# An antibody against the helix and strands of a HicB-like antitoxin

The starting design is an antibody Fv that sits across a helix and the neighbouring strands of its target, a HicB-like antitoxin domain-containing protein. Every structure and binding outcome here is computed, not measured.

Target sequence: MDYTVIIHDAEEGGYWVEVPALPGCFSQGESMEEALRNIEEAIAVHLDALTEEGKSAPPDIGWMVARVAVPTIQTQRTAARKRPHKV

Starting design: VH: QVQLVQSGAEVKKPGSSVKVSCKASGGTFNTKSFSWVRQAPGQGLEYLGYIYTRLGSTNYNEKFKGRVTITADKSTSTAYMELSSLRSEDTAVYYCARDAYTSDNIPLSLDVWGQGTMVTVSS VL: DVVMTQSPLSLPVTLGQPASISCRSSQSHGLLSFLVTLNWFQQRPGQSPRRLIYKTSNRASGVPDRFSGSGSGTDFTLKISRVEAEDVGVYYCMQSSLFSATFGQGTKLEIK

The two are predicted to dock like this:
Amino acid sequence: MDYTVIIHDAEEGGYWVEVPALPGCFSQGESMEEALRNIEEAIAVHLDALTEEGKSAPPDIGWMVARVAVPTIQTQRTAARKRPHKV
Amino acid sequence: QVQLVQSGAEVKKPGSSVKVSCKASGGTFNTKSFSWVRQAPGQGLEYLGYIYTRLGSTNYNEKFKGRVTITADKSTSTAYMELSSLRSEDTAVYYCARDAYTSDNIPLSLDVWGQGTMVTVSS
Amino acid sequence: DVVMTQSPLSLPVTLGQPASISCRSSQSHGLLSFLVTLNWFQQRPGQSPRRLIYKTSNRASGVPDRFSGSGSGTDFTLKISRVEAEDVGVYYCMQSSLFSATFGQGTKLEIK
């Protein structure tokens, strides 16, 4: 089973990762490769916990990535994400 | 009920290695993490590292990298910790502990502990 | 690396009175708090450690409700509402992720 992950730059350096379909499932690493290895284990642990709790694994659906354009002259809002993604 | 039973006390010479076992009974082994923690006489607890038995993945406290190896044998439900190049400062009680993950608490929490194994390093 | 600092290191308490133990992390939980949790352990004389609190404030199974945990950011507290003779021992905080853990120095609780 595959899960989509979102990789973030950490301000302190390195990366942290979240899993949209599994709220509460996170990892971090000094490198992207380490962060991705760590999220694989975190996902496995999370699914094991769900199974022991008698719960089914949530499917990797029900979310999307999009980009929006915002005016550059006047804004106090966070800038839109860099690239659109369609599921 | 889950129990962790550790191997007996050991006396070792400096420069040698020790391998401590931790047998789990009364619960699941193949989906858990097993951590090792030590306590020198009169001192506090010191975390060494863990193994997640499903994947065989490990992580070690940097202080002990290169000297500590943590393994698991699924067929006997036993975790092991081996510490090499022993020094007198390694004299301690070594504990194993298991993590019982929940979907709302994934970080290590060490919910079940073994009885401890005294390792004495003396010349 | 993370350093966990407990205060006080020695805590004499009169039976029936409250007790409070502080634990401070050298790294703020607030920046990446979802990656780590704070746990508390009790070690009675001659015994293995026992988990009291996980995830800051959740009591472990079988732990009396006179024990409570609280805190956020870098500062955490274990409270005992009414100390009993069986509470004698050393208390440790531990900050952990899925991949690592760090203990505080311990706080020795004694009946005076």
């Amino acid at each position: 089973m595959d899960y989509t992950v979102i990789i973030h730059d950490a301000e302190e350096g390195g990366y942290w990762v979240e899993v949209p379909a599994l709220p509460g499932c996170f990892s971090q690493g000094e490198s992207m490769e380490e962060a991705l290895r760590n999220i694989e284990e975190a996902i496995a642990v999370h699914l094991d916990a769900l199974t022991e709790e008698g719960k089914s694994a949530p499917p990797d659906i029900g979310w999307m990535v999009a980009r929006v354009a915002v005016p550059t002259i006047q804004t106090q809002r966070t800038a839109a994400r860099k690239r659109p993604h369609k599921v | 009920q889950v129990q962790l039973v550790q191997s007996g006390a050991e006396v070792k010479k400096p420069g040698s290695s020790v391998k401590v076992s931790c047998k789990a009974s009364g619960g699941t082994f193949n989906t858990k993490s097993f951590s090792w923690v030590r306590q020198a006489p009169g001192q506090g607890l010191e975390y060494l590292g863990y193994i997640y038995t499903r994947l065989g993945s490990t992580n070690y406290n940097e202080k002990f990298k290169g000297r500590v190896t943590i393994t698991a044998d699924k067929s006997t439900s036993t975790a092991y910790m081996e510490l090499s190049s022993l020094r007198s400062e390694d004299t301690a009680v070594y504990y194993c502990a298991r993590d019982a993950y929940t979907s709302d608490n994934i970080p290590l929490s060490l919910d079940v502990w073994g009885q401890g194994t005294m390792v004495t390093v003396s010349s | 690396d993370v350093v966990m600092t407990q205060s006080p290191l020695s805590l004499p308490v009169t039976l029936g009175q409250p007790a409070s133990i502080s634990c401070r992390s050298s790294q703020s939980h607030g920046l990446l708090s979802f990656l780590v949790t704070l746990n508390w352990f009790q070690q009675r004389p001659g015994q293995s450690p026992r988990r009291l609190i996980y995830k800051t404030s959740n009591r472990a199974s079988g732990v009396p409700d006179r024990f409570s945990g609280s805190g956020s950011g870098t500062d955490f507290t274990l409270k005992i509402s009414r100390v009993e003779a069986e509470d004698v021992g050393v208390y440790y905080c531990m900050q952990s992720s899925l991949f690592s853990a760090t203990f505080g120095q311990g706080t020795k609780l004694e009946i005076k």

Binder residues carry H: or L: for the heavy or light chain, and target residues have no prefix. Numbering runs sequentially along each chain and follows no antibody scheme.

CDR-H2 meets Glu41 and Asp48 on the helix, while CDR-H3 covers Val45 and reaches Glu53. CDR-L3 rests near Asn38, and CDR-L1 lies against Trp16 and Phe26 on the strands. Each round makes swaps in the current lead, the best design so far.

## Glu41 and the helix around it

The first round swaps H:Ser57 to Gln, H:Pro107 to Phe and L:Phe99 to His. The serine hydrogen-bonds to Glu41, the proline has no lasting contact, and L:Phe99 rests against Asn38 and Glu41. Does this loosen the binder's hold?

No, the predicted hold is firmer, and this becomes the current lead. H:Gln57 keeps the bond and adds packing against Glu41, L:His99 touches Asn38, and H:Phe107 stays clear. H:Ile106 now reaches Cys25, perhaps through a shift in its loop, but no single swap can take the credit.

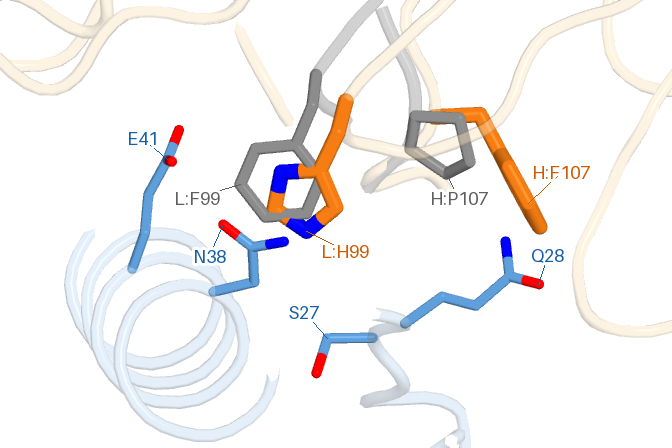
L:Phe99 to His and H:Pro107 to Phe, with old side chains gray, new ones orange, and target Ser27, Gln28, Asn38 and Glu41 blue. The close-ups each come from a single predicted structure, whose polar contacts are dashed; the text follows the consensus of the predictions, so the two can differ.

Next come H:Gln57 to Thr, beside Glu41, and H:Ser103 to Ala. This serine touches Leu50 and bonds to Glu53 through both backbone and side chain. Is the result a worse binder?

No, it is predicted to bind about the same, so the lead stays. Threonine still bonds to Glu41, and alanine keeps Leu50 and the backbone bond, suggesting that the serine's hydroxyl is dispensable.

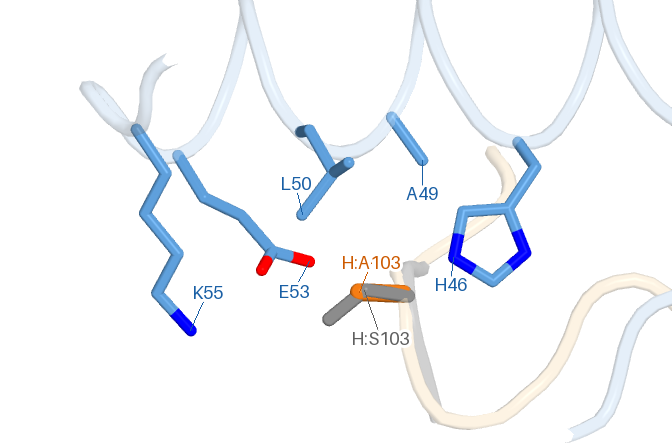
H:Ser103 to Ala, with target Leu50 and Glu53.

H:Tyr50 lies against Glu41 and hydrogen-bonds to it, while H:Arg54 forms a salt bridge with Asp48. What verdict would you give H:Tyr50 to Ala with H:Arg54 to Lys?

Unfavourable: predicted binding goes down. Lysine preserves the bridge, but alanine cannot reach Glu41. Losing the tyrosine is a likely cause, though lysine may also be an imperfect substitute.

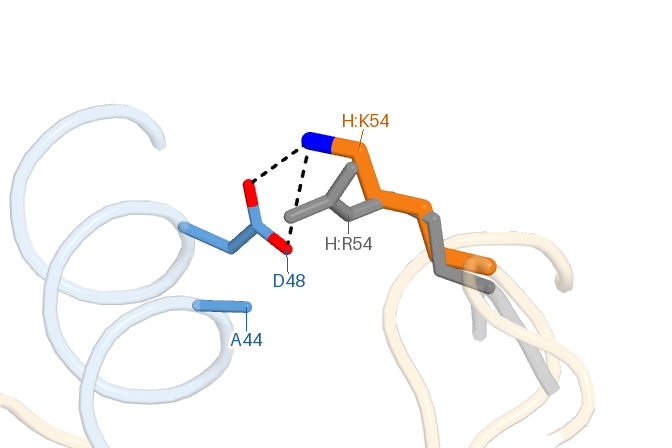
H:Arg54 to Lys, with target Ala44 and Asp48.

Now H:Gln57 to Thr, at Glu41, is paired with H:Phe107 to Ser, which replaces a ring with no stable contact. Is binding increased, decreased or unchanged?

Essentially unchanged in the prediction, and the lead stands. Threonine keeps the Glu41 bond and serine stays off the target, so the large ring seems unnecessary.

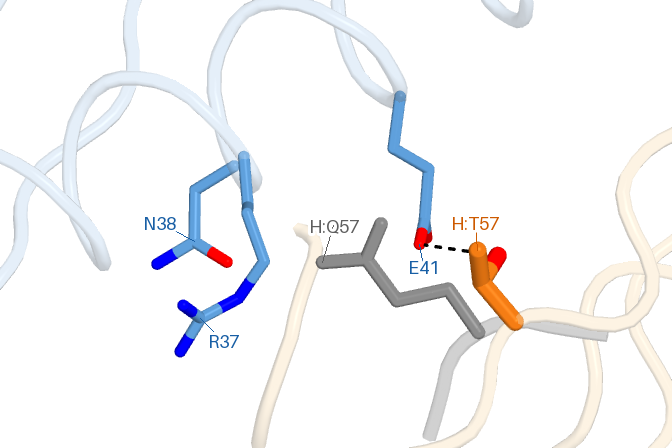
H:Gln57 to Thr, with target Arg37, Asn38 and Glu41.

This round swaps H:Thr53 to Val and returns H:Gln57 to Ser. The threonine has no regular target partner, while the glutamine bonds to Glu41. Does the pair compromise binding?

It doesn't; it strengthens predicted binding, and both swaps are kept. Serine bonds to Glu41 and fits against it, while valine makes no lasting contact. The contacts do not explain the gain.

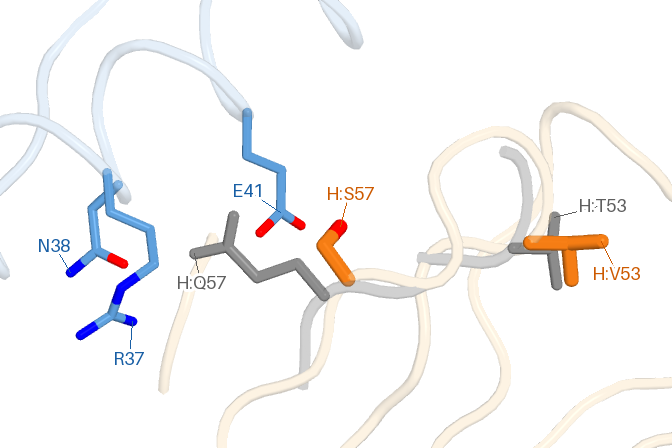
H:Gln57 to Ser and H:Thr53 to Val, with target Arg37, Asn38 and Glu41.

## The aromatic patch and the acidic end of the helix

L:Phe34 nestles against Trp16 and Phe26, and H:Ser57 holds Glu41. Following L:Phe34 to Met and H:Ser57 to Asn, how does the binder compare with the current lead?

It is predicted to bind worse. Both new residues keep the old partners, though H:Leu55 loses Glu41. Flexible methionine may suit two aromatic rings less well than phenylalanine does, but asparagine could share the blame.

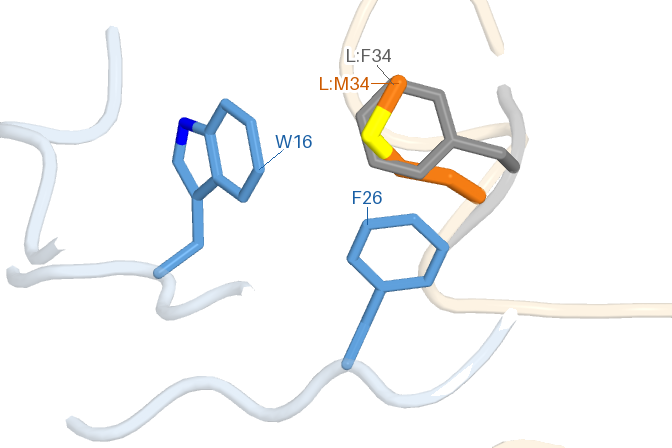
L:Phe34 to Met, with target Trp16 and Phe26.

H:Arg54 to Thr replaces the salt-bridge partner of Asp48, and L:Gln27 to His changes a residue outside the interface. Do these swaps reduce the hold?

Yes, the modelled hold is reduced. Threonine hydrogen-bonds to Asp48 and histidine to Glu12, but these bonds probably fail to replace the lost charge pairing.

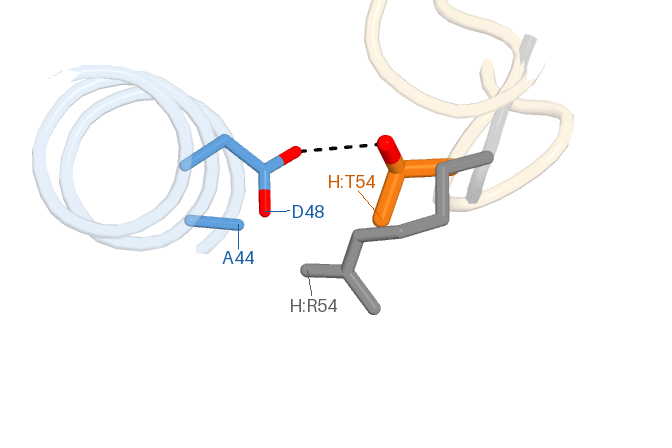
H:Arg54 to Thr, with target Ala44 and Asp48.

H:Ser103 meets Leu50 and Glu53. In the current lead, L:His99 touches Asn38 and Glu41 and bonds to the Asn38 backbone. Is the binder worse after H:Ser103 to Arg and L:His99 to Asn?

Yes, it is predicted to bind far worse. Arginine gains a salt bridge with Glu53 but sits near the positive Lys55. Asparagine bonds to Asn38 without the ring's packing. Repulsion, lost packing or both may be responsible.

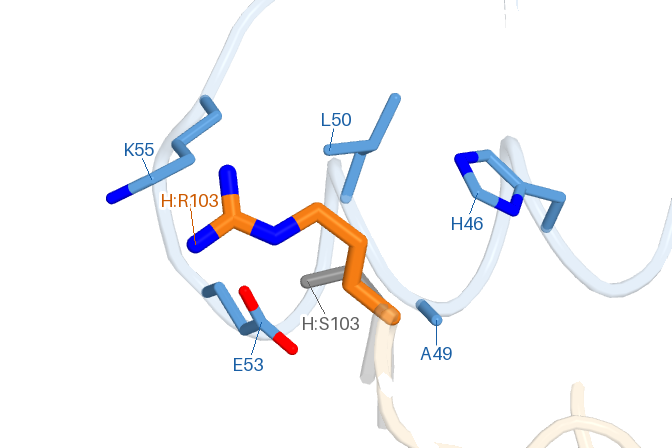
H:Ser103 to Arg, with target Leu50, Glu53 and Lys55.

H:Lys32 only grazes Glu52, whereas L:Phe34 sits against Trp16 and Phe26. What is your verdict on H:Lys32 to Tyr with L:Phe34 to Tyr?

Very unfavourable: computed binding falls sharply. H:Tyr32 finds no partner, L:Tyr34 merely brushes Phe26, and L:Leu32 loses Trp16. The added hydroxyl may be hard to accommodate in this hydrophobic patch.

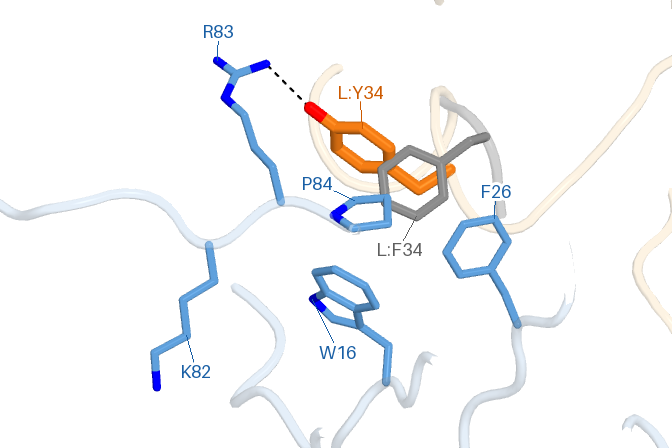
L:Phe34 to Tyr, with target Trp16 and Phe26.

Neither H:Asp99 nor L:Leu31 touches the target consistently. Would you class binding after H:Asp99 to Ser and L:Leu31 to Phe as increased, decreased or unchanged?

Increased, by prediction, and this becomes the current lead. Neither new residue engages the target, yet H:Ile106 gains contact with His46 and L:His99 bonds to Glu41, while L:Leu98 loses Glu41. The effect looks indirect: the loops may settle differently, or shedding a negative charge may help against an acidic surface.

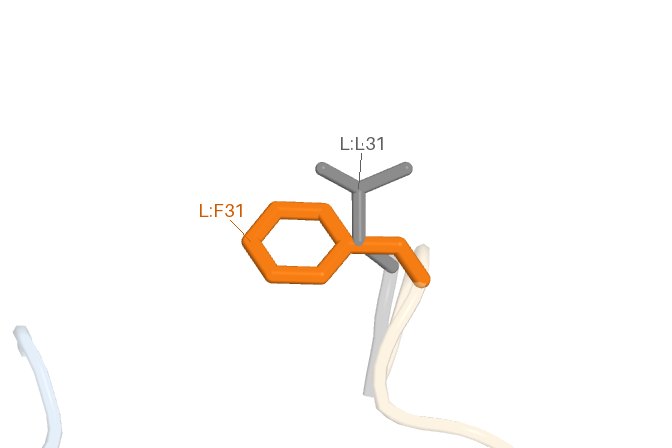
L:Leu31 to Phe, with no target residue near enough to draw.

## Around Val45 and along the rim

H:Ile106 fits against Cys25, Val45 and His46, H:Ser57 bonds to Glu41, and H:Asp104 has no stable contact. Do H:Ser57 to Thr, H:Asp104 to Thr and H:Ile106 to Pro compromise binding?

Yes, predicted binding is badly compromised. H:Thr57 keeps its bond and H:Thr104 stays clear, but proline only skims Gly24. Since H:Thr57 appears in earlier neutral rounds, the lost isoleucine packing is the main suspect.

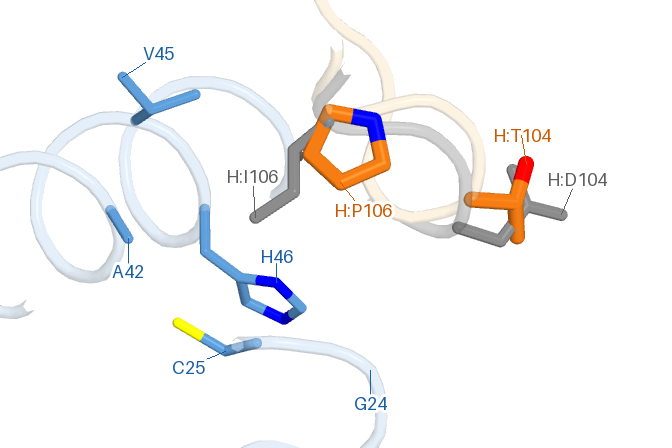
H:Ile106 to Pro and H:Asp104 to Thr, with target Gly24, Cys25, Val45 and His46.

H:Tyr52 covers Val45 and bonds to Asp48, while L:Phe34 meets Trp16 and Phe26. After H:Tyr52 to Arg and L:Phe34 to Arg, how does the binder compare with the lead?

It is expected to bind far worse. H:Arg52 touches Val45 and bridges to Glu41, but H:Tyr50 loses that glutamate. L:Arg34 still meets both rings. The first arginine may displace a useful partner, while the second puts charge on a greasy surface.

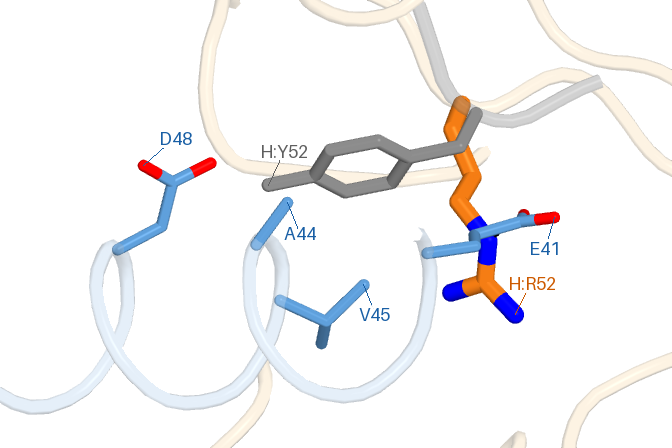
H:Tyr52 to Arg, with target Glu41, Val45 and Asp48.

H:Tyr50 to Phe, H:Arg54 to Tyr and L:Leu32 to Val alter the partners of Glu41, Asp48 and Trp16, respectively. Does the hold weaken?

Yes, the predicted hold is far weaker. The binder cannot be placed reliably, so its new contacts are unknown. Removing a hydroxyl, a positive charge and some hydrophobic reach together may cost too many anchors.

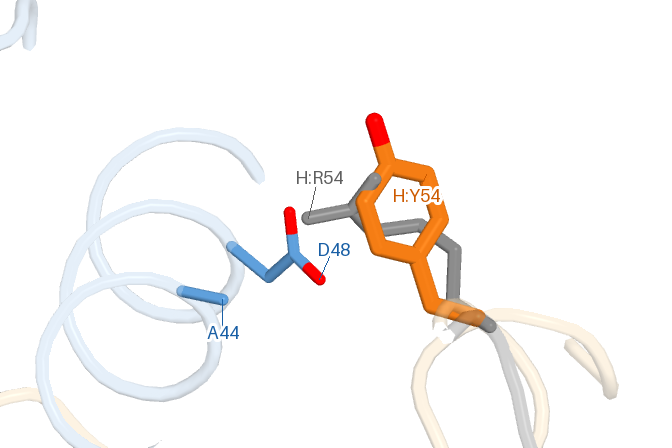
H:Arg54 to Tyr, with target Ala44 and Asp48.

H:Thr31 touches Asp48 and bonds to Glu52, H:Asn59 brushes Arg37, Asn38 and Glu41, and L:Phe34 covers the aromatic patch. Is the binder worse after H:Thr31 to Tyr, H:Asn59 to Tyr and L:Phe34 to Ile?

Yes, it is modelled to bind worse. H:Tyr31 adds Thr51 but loses the Glu52 bond, and isoleucine keeps both aromatic partners. H:Tyr59 bonds to Glu41 while H:Tyr50 and H:Leu55 lose packing there, which may reflect crowding.

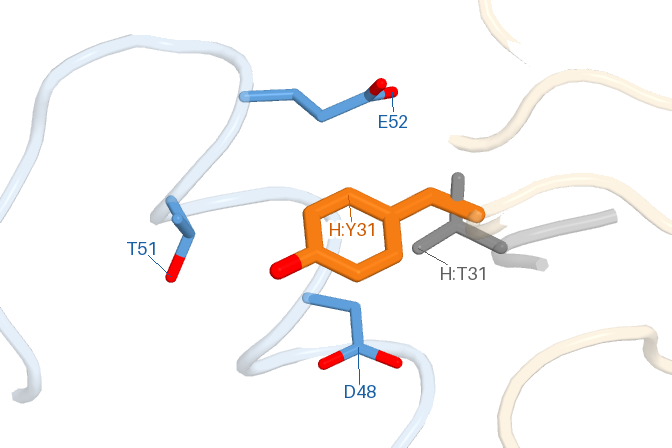
H:Thr31 to Tyr, with target Asp48, Thr51 and Glu52.

H:Lys32 makes slight contact with Glu52, and H:Ile106 lies against Cys25, Val45 and His46. How would you judge H:Lys32 to Ala with H:Ile106 to His?

Neutral: predicted binding is flat, and the lead stays. Alanine has no partner. Histidine keeps all three contacts and adds bonds to His46 and the Gly24 backbone, so filling this space may matter more than being strictly hydrophobic.

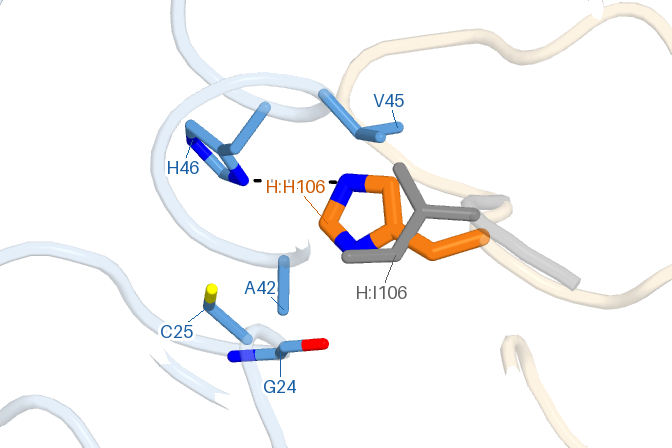
H:Ile106 to His, with target Gly24, Cys25, Val45 and His46.

H:Thr28 grazes Glu52, H:Thr102 grazes Ala49 and Glu53, and L:His99 touches and bonds to Asn38 and Glu41. Do H:Thr28 to Lys, H:Thr102 to Tyr and L:His99 to Gln leave binding increased, decreased or unchanged?

Greatly decreased, in the prediction. Both heavy-chain residues remain marginal, and glutamine keeps both bonds but loses packing against Glu41. A ring may fit better here, though the contacts hardly explain so large a drop.

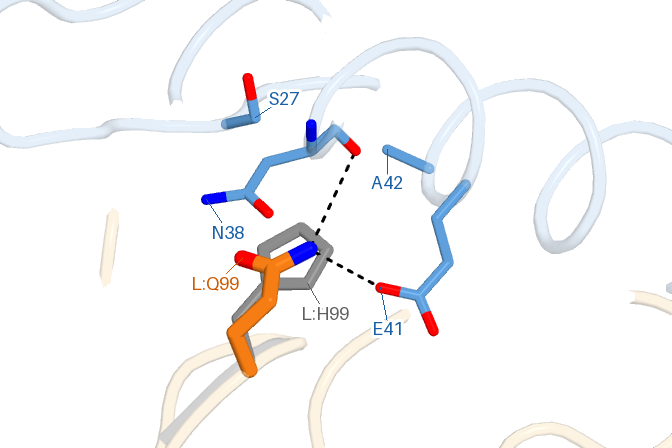
L:His99 to Gln, with target Asn38 and Glu41.

H:Tyr52 and H:Arg54 both hold Asp48, and the tyrosine shares Val45 with H:Ile106. Is binding compromised by H:Tyr52 to His, H:Arg54 to His and H:Ile106 to Pro?

Yes, computed binding suffers severely. H:His52 and H:Pro106 scarcely reach the target, and H:His54 offers Asp48 a hydrogen bond in place of a salt bridge. The shorter side chains probably leave the helix poorly gripped.

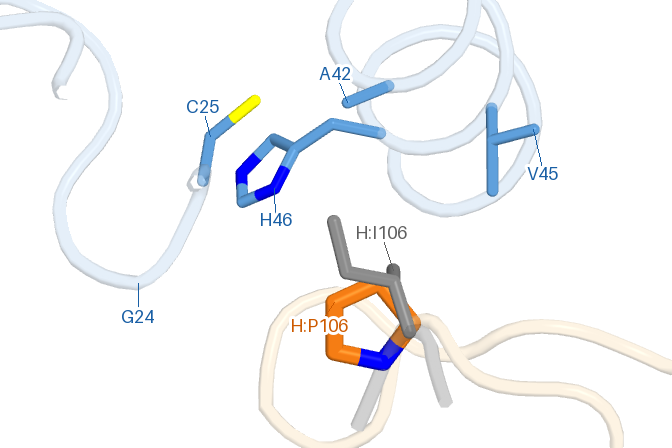
H:Ile106 to Pro, with target Gly24, Cys25, Val45 and His46.

## The whole interface

The best design is the lead from the tenth round, predicted to bind far better than the start. It carries H:Thr53 to Val, H:Asp99 to Ser, H:Pro107 to Phe, L:Leu31 to Phe and L:Phe99 to His. Only the last of these touches the target consistently.

Final design: VH: QVQLVQSGAEVKKPGSSVKVSCKASGGTFNTKSFSWVRQAPGQGLEYLGYIYVRLGSTNYNEKFKGRVTITADKSTSTAYMELSSLRSEDTAVYYCARSAYTSDNIFLSLDVWGQGTMVTVSS VL: DVVMTQSPLSLPVTLGQPASISCRSSQSHGFLSFLVTLNWFQQRPGQSPRRLIYKTSNRASGVPDRFSGSGSGTDFTLKISRVEAEDVGVYYCMQSSLHSATFGQGTKLEIK

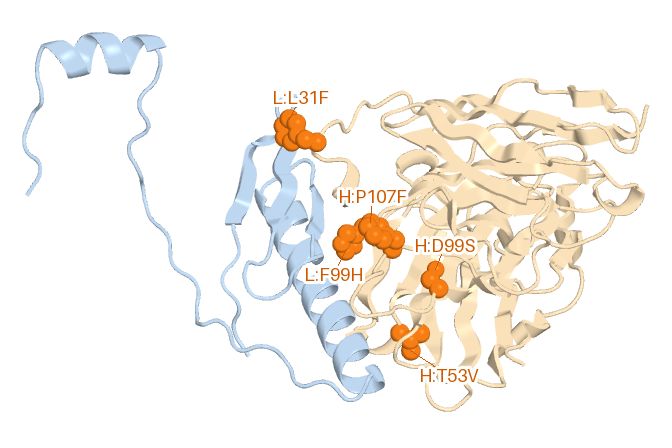
The final complex, with the target pale blue, the binder pale orange and side chains that differ from the start as orange spheres.

Because swaps always come in groups, preferences at single positions are inferences. Along the helix, the predictions favor hydrogen-bond donors for Glu41 from H:Tyr50, H:Ser57 and L:His99, with H:Tyr52 and the positive H:Arg54 holding Asp48. Around Val45 they favor packing from H:Tyr101, L:Leu98 and a space-filling side chain such as H:Ile106 or H:His106. Glu53 seems content with the backbone bond from a small residue like H:Ser103. On the strands, they favor the nonpolar L:Leu32, L:Phe34 and L:Leu35 against the patch formed by Trp16 and Phe26.

The predictions argue against proline in place of H:Ile106, against replacing H:Tyr50, H:Tyr52, H:Arg54 or L:Phe34, and against losing the ring of L:His99. Crowding Glu41 and placing positive charge beside Lys55 also look costly, even when they add a bond. They favor keeping these anchors and adjusting the loop residues around them.